# A minibinder against the β-sheet of Enhancer of rudimentary homolog

The target, Enhancer of rudimentary homolog from the Closterium peracerosum-strigosum-littorale complex: MNGHTILLLQTAPQKSSCTYIEYPSTAEAIDGLCALFERRLKEMNPGVKNITYDISELYQFMESLPDLTALVLDESICAYVPFDRKRLKELAYQRLSKLAGVQ

The starting minibinder, 80 residues long: MSIERKYVELPGDILVEEASVDDSFMVAVATKTEDGYDVRVVVRIEGSSGERRYVREEVESREEVREVFREHFEEFEEEL

Here is the predicted structure of the unmutated complex.
């Protein structure tokens, strides 16, 4: 996980739903992506104190978005590199596995 | 103040153009699709306006990518 990361989202079929969120690091962007999904889970299950989910549910959320891309600053080349859904899923798996190992 | 601008081609037919000055920036990225390129442009203009946008476009050729990049850069430059 490295530099400044711009998370690009399209949440509906209309292009007007395109938005972005900036994060100081890729790790924080992955945490933010997970938080978006968890917020959706809370909305669907009001009153639940603790959310639990299988990572496949997060992957389904990520695939449901008309666009999900991250632009990650690679300081070694001083350029933003696009990360597609496949790469974002790998990073999410790594991040969640690490947090689970630290529990 | 001058705008720092660069264009980079990355492996996998990825085209990137970036521009920045002070805390304002533009990042434009094109990635290959079956029918051409998917172009994503992000702009943030620092200041009281606080303009922020993400625009997505589809084009058929690298030539059109470069034209879209140029058009967005010119717009970014005018907004400064």
């Amino acid at each position: 996980m490295n530099g400044h990361t711009i998370l690009l989202l399209q949440t509906a079929p209309q292009k007007s739903s395109c938005t972005y969120i900036e994060y100081p690091s890729t790790a924080e962007a992955i945490d933010g992506l997970c938080a978006l999904f968890e917020r959706r889970l809370k909305e669907m299950n009001p009153g639940v104190k603790n959310i639990t989910y299988d990572i496949s549910e997060l992957y389904q959320f990520m695939e449901s978005l008309p666009d999900l891309t991250a632009l990650v600053l690679d300081e070694s080349i001083c350029a933003y590199v696009p990360f597609d859904r496949k790469r974002l899923k790998e990073l999410a798996y790594q991040r969640l596995s690490k947090l689970a190992g630290v529990q | 103040m001058s705008i720092e601008r660069k264009y980079v081609e990355l492996p996998g037919d990825i085209l990137v153009e970036e521009a920045s000055v002070d805390d304002s920036f533009m990042v434009a990225v094109a990635t290959k699709t079956e029918d051409g390129y998917d172009v994503r442009v992000v702009v943030r203009i620092e200041g009281s306006s606080g303009e922020r946008r993400y625009v997505r476009e589809e084009v058929e050729s690298r030539e059109e990518v470069r034209e879209v990049f140029r058009e967005h850069f010119e717009e970014f430059e005018e907004e400064l």

The site lay across the target's β-sheet. Its nonpolar middle, I6, L8 and L71, adjoined the polar D67 and T69, with the C18–E22 strand on one side and the C78–P82 strand on the other.

All structures and binding effects were computed, not measured, and could be mistaken. Each mutant was compared with its parent sequence, the best design up to that point.

## Across the face of the sheet

R40L/V43M appeared to impair predicted binding. Binder R40 had lain against target L8, formed a salt bridge with D67 and hydrogen-bonded to T69. Leucine reached target L71 but could make neither polar bond, while binder residue 43 lost its backbone hydrogen bond to target Y20. Either loss may have been responsible.

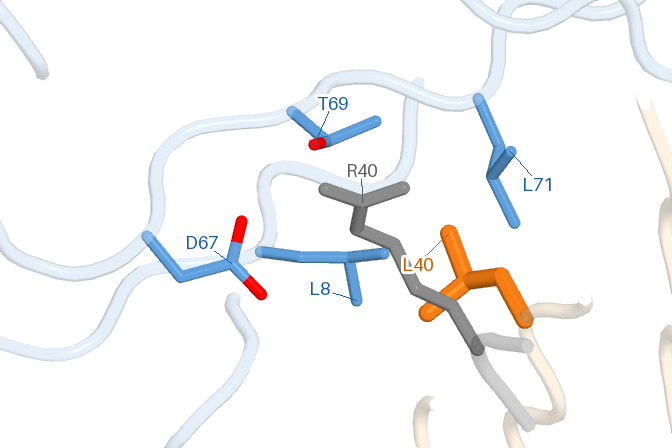
R40L beside target L8, D67, T69 and L71, with the old side chain gray, the new one orange and target residues blue. Dashes in these pictures mark polar contacts in a single prediction; some don't hold up in repeat predictions, and the text doesn't count them.

The computed affinity of K6I/V29I/V42W/R52M came out far behind the parent's. Binder V42 had fitted among target I6, L8 and Y20; in a shifted pose, the bulkier tryptophan met L8, L9, C18 and D67. Hydrogen bonds from binder K6 to target C78 and from binder R52 to target Y20 disappeared, and binder I29 missed target L71. Crowding at position 42 was one plausible cause.

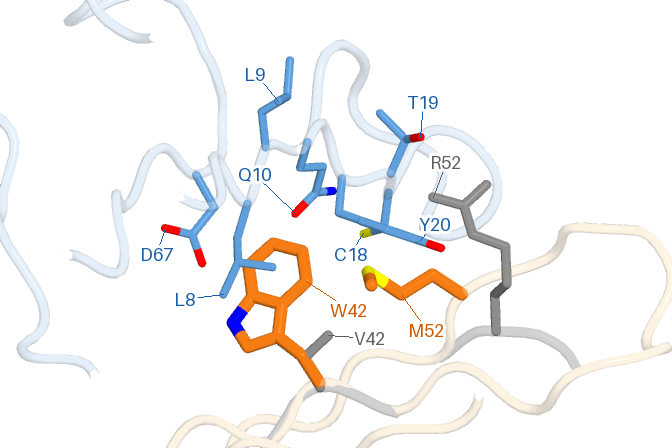
V42W and R52M near target L8, C18, Y20 and D67, with the old binder laid onto the new pose.

With F25L/Y54F, the complex was predicted to form more readily, and this mutant became the parent sequence. Losing the hydroxyl at binder position 54 removed a hydrogen bond to target D67, but the ring stayed against L8, C18 and T19 and added Y20. Binder L25 only grazed the target. The wholly nonpolar ring may have suited its patch better, although neither replacement was tested alone.

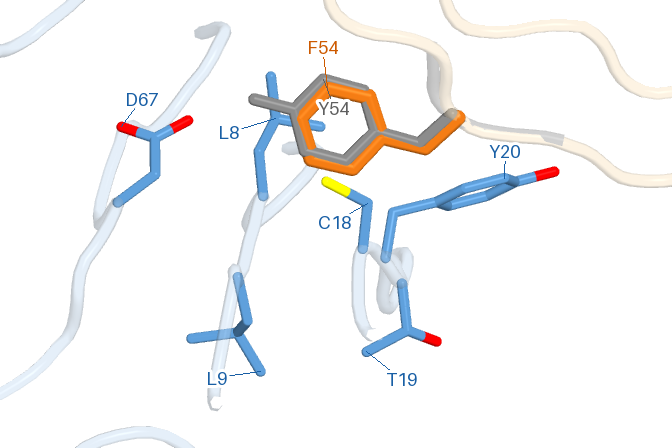
Y54F among target L8, C18, T19, Y20 and D67.

L25V weakened modelled binding. Leucine had brushed target I6 and Y80, whereas the shorter valine made no lasting contact, suggesting that even this light touch was useful.

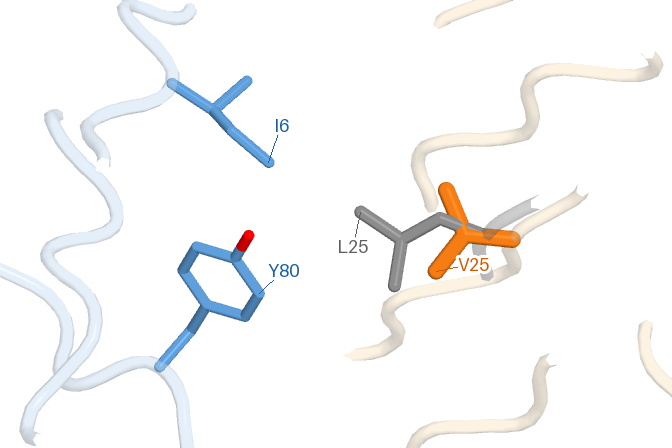
L25V beside target I6 and Y80.

I14V/F54R appeared to impair binding in the prediction. Binder residue 14 still touched target P82, and binder R54 gained a salt bridge to target D67 and a hydrogen bond to the T19 backbone. However, binder V42 lost target L8. The new bonds perhaps failed to repay the cost of drawing a charge out of water onto a partly nonpolar patch.

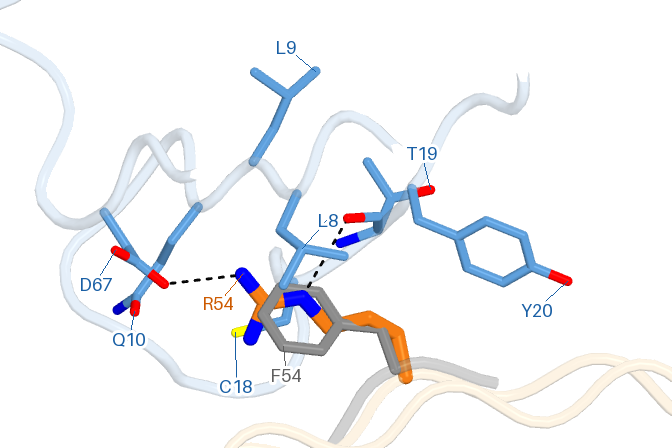
F54R among target L8, C18, T19, Y20 and D67.

## The flanking strands and the binder's helix

In predicted affinity, G50P/R52G/E63R came out ahead, and it became the parent sequence. Glycine gave up binder R52's packing against target Y20 and its salt bridge with E22, while binder P50 and R63 made no persistent contact. Binder V43 also lost its backbone bond to target Y20. The contacts did not explain the gain; altered backbone preferences may have contributed.

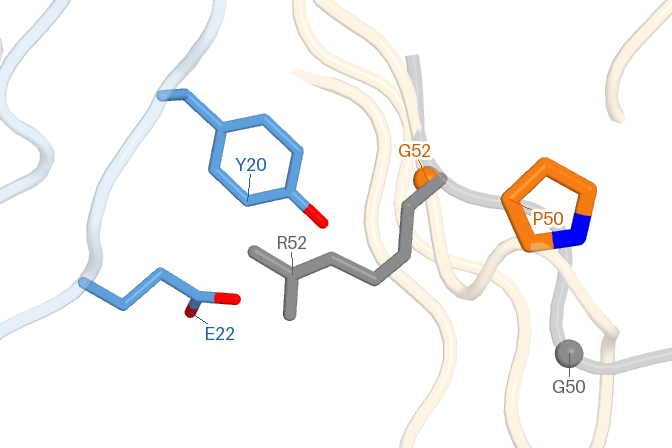
R52G and G50P near target Y20 and E22.

After E18F, the complex was expected to form far less readily. Binder E18 had rested against target A79 and Y80 and hydrogen-bonded to the Y80 backbone. The mutant could not be placed reliably on the target, so a poor fit of the rigid ring remained conjecture.

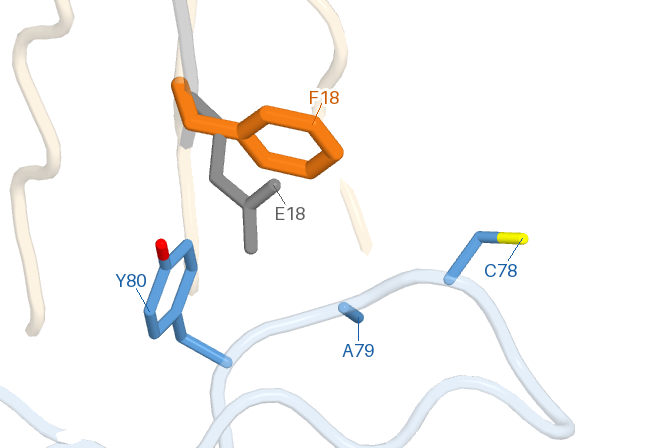
E18F near target C78, A79 and Y80, with the mutant laid onto the earlier design's pose.

K6V/E18R/R44A/E51M greatly weakened predicted binding. Binder positions 6 and 18 lost their hydrogen bonds to the backbone of target C78 and Y80, alanine abolished binder R44's salt bridge to target E22, and binder M51 did not engage. The pose shifted, possibly because both flanks were loosened together.

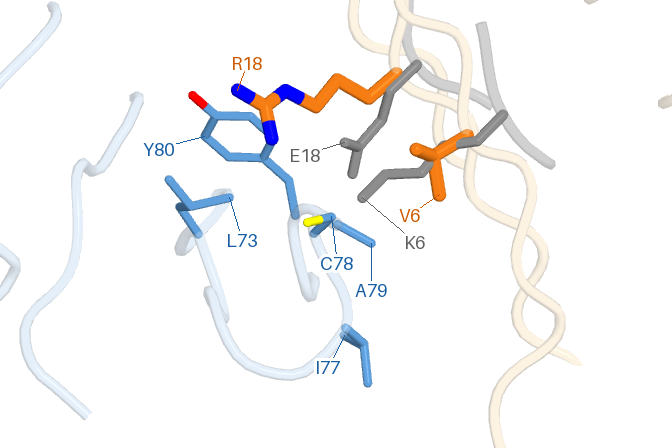
E18R and K6V near target L73, I77, C78, A79 and Y80.

E79R appeared to improve computed binding and was carried forward. This position in the binder's helix had no stable target contact before or after. Elsewhere, binder P50 and G52 gained backbone-to-backbone hydrogen bonds with target E22 and Y20, respectively, and binder E51 settled against target I21. Such bonds join β-strands edge to edge and could account for the gain, though how the charge reversal promoted them was unclear.

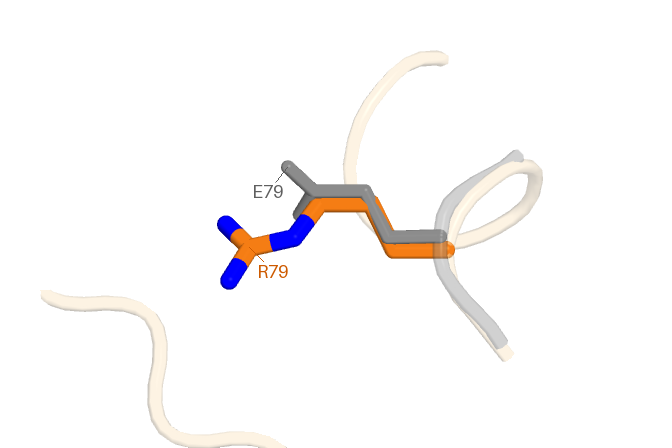
E79R, with no target residue close enough to be drawn.

## Along the target's S16–E22 edge

The modelled affinity of E51S fell behind that of the parent sequence. Serine lost the contact with target I21, and backbone bonds from binder P50, G52 and F54 to target E22, Y20 and C18 went too. In this background, the replacement seemed to loosen the strand pairing.

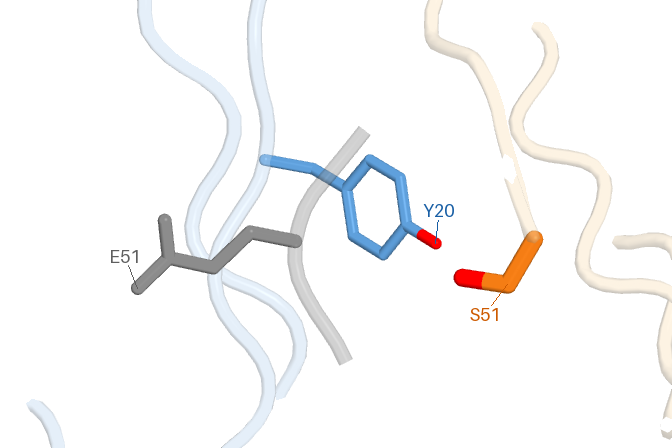
E51S near target Y20, with the old binder laid onto the new pose.

With V16S/K32P/E51S/R53K, the complex was predicted to form more readily, giving a new parent sequence. This time binder S51 held target I21 and the pairing survived, so serine's effect evidently depended on its context. Binder K53 hydrogen-bonded to the backbone of target S16, and binder P32 lay outside the interface. On the opposite flank, the binder's own S16 bonded to the target Y80 backbone, while binder E18 and K6 lost their hydrogen bonds. No single replacement could be credited.

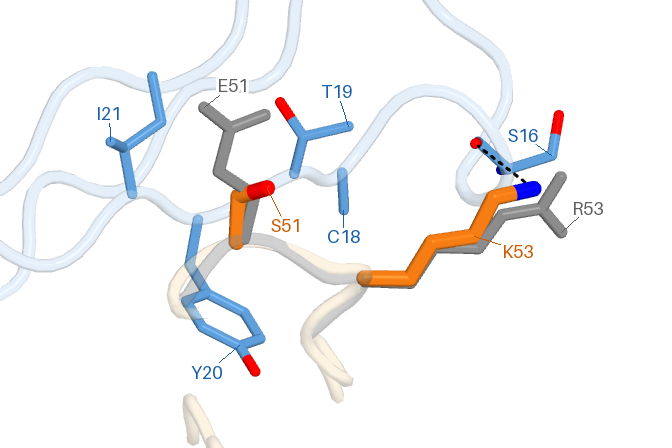
R53K and E51S along target S16, C18, T19, Y20 and I21.

R44Q weakened predicted binding. Glutamine exchanged the salt bridge with target E22 for hydrogen bonds to Y20 and E22. Binder P50 and S51 also let go of target E22 and I21, suggesting that the charge pair had secured this end of the strand.

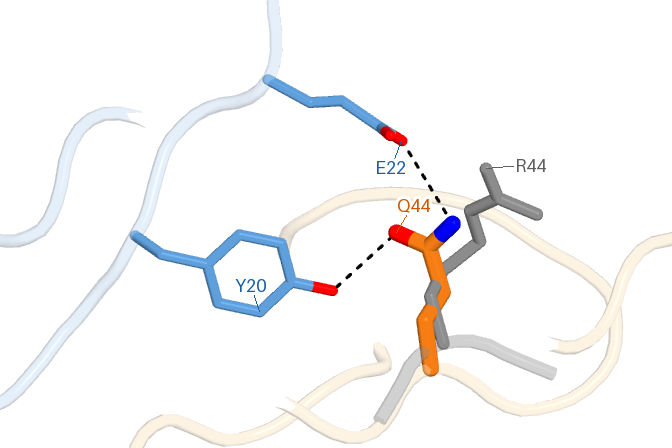
R44Q beside target Y20 and E22.

R40Q/P50Y appeared to impair modelled binding severely. Binder Q40 hydrogen-bonded to target D67 and T69 but could not form arginine's salt bridge. Binder Y50 lost proline's hold on target E22, and binder G52 its backbone bond to target Y20. Both mutants lacking R40 thus fared worse, although each carried a second replacement.

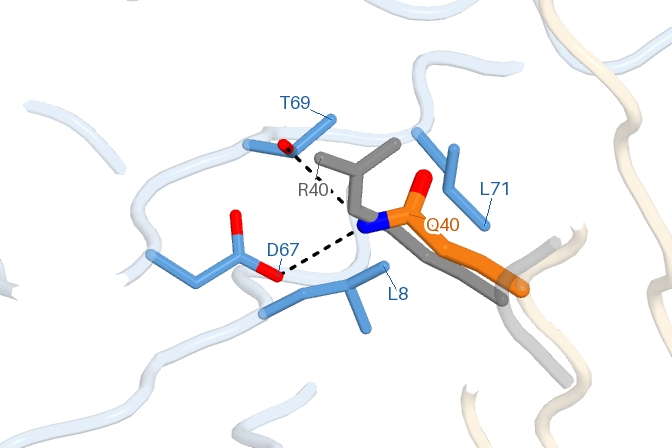
R40Q beside target L8, D67, T69 and L71.

The computed affinity of K53R came out even with that of the parent, which was retained. Arginine lost the hydrogen bond to the target S16 backbone and merely skimmed the edge. This reversion suggested that R53K had contributed little to the earlier gain.

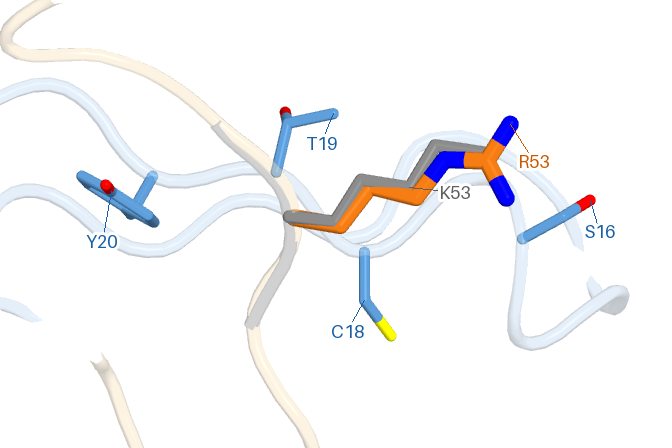
K53R near target S16, C18, T19 and Y20.

## Around the target's Y80 and the nonpolar middle

With V29M, the complex was expected to form about as readily, and the parent sequence stayed. Methionine kept valine's contacts with target L71 and P82 and added Y80 and V81. The position apparently had room for a longer nonpolar chain without rewarding it.

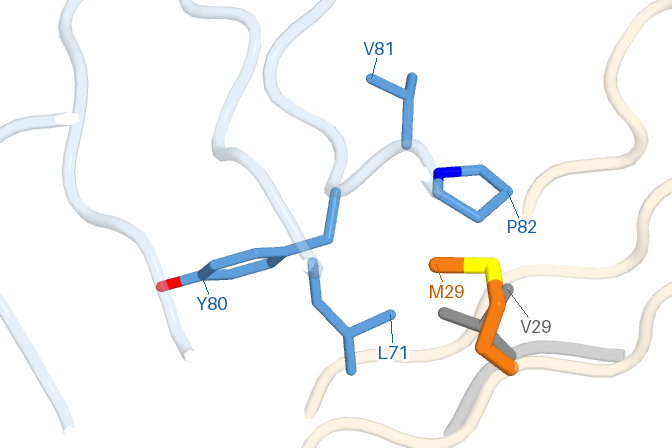
V29M against target L71, Y80, V81 and P82.

L25V/V27E/P50W greatly weakened predicted binding. Binder V27 had sat against target I6 and Y80; in a different pose, the glutamate met target L99 and A100 instead, and binder V25 and W50 found no lasting partner. A charge probably suited the nonpolar middle poorly, but L25V had already been unfavorable alone, and the bond from binder position 50 to target E22 was also lost.

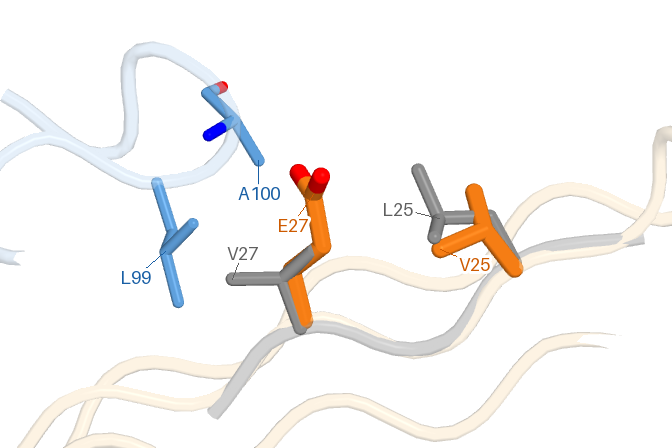
V27E and L25V with target L99 and A100, the old binder laid onto the new pose.

E18K/F54M appeared to have no appreciable effect on computed binding and was not kept. Binder K18 lay against target Y80 and L73, while binder M54 reproduced phenylalanine's packing and its backbone bond to target C18. Unless opposing effects cancelled, this background needed neither an acid at 18 nor a ring at 54.

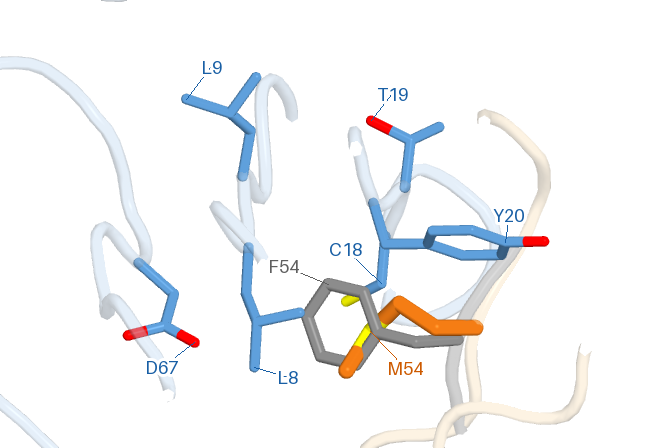
F54M among target L8, C18, T19, Y20 and D67.

## The interface as a whole

The best design carried V16S/F25L/K32P/G50P/E51S/R52G/R53K/Y54F/E63R/E79R. Its interface was modelled with confidence, and its predicted binding was far better than that of the starting design.

Its sequence: MSIERKYVELPGDILSEEASVDDSLMVAVATPTEDGYDVRVVVRIEGSSPSGKFVREEVESRREVREVFREHFEEFEERL

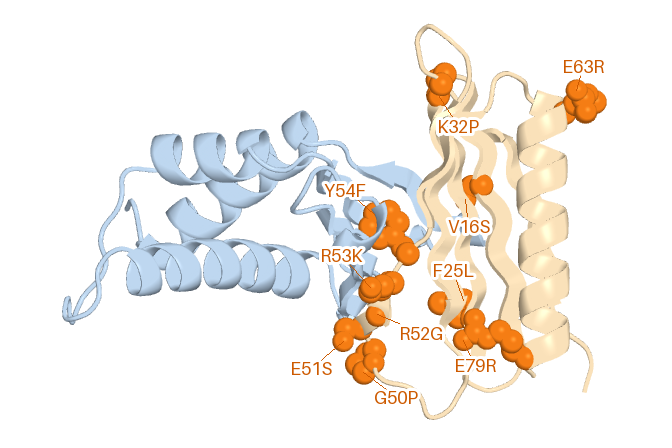
The whole final complex, with the target pale blue, the binder pale orange and side chains that differ from the start as orange spheres.

The predictions favored a binder that paired its backbone with the target's C18–E22 strand, here through P50, G52 and F54, and covered the sheet with nonpolar side chains. Binder V27, V29 and V42 lay over target I6, Y20, L71, Y80 and P82, with binder L10 and I14 against target V81 and P82. Phenylalanine or methionine served at binder position 54, valine or methionine at 29, and leucine did better than valine at 25. Around this core, the favored designs matched acids with arginines, binder R40 and R56 at target D67 and binder R44 at target E22, and offered the target Y80 backbone a hydrogen bond from binder position 16 or 18.

The predictions disfavored removing the charge at binder position 44 or placing phenylalanine at 18. On the less certain evidence of combined replacements, they also argued against a neutral residue at 40, a charge at 27 or 54, and large aromatic side chains at 42 or 50.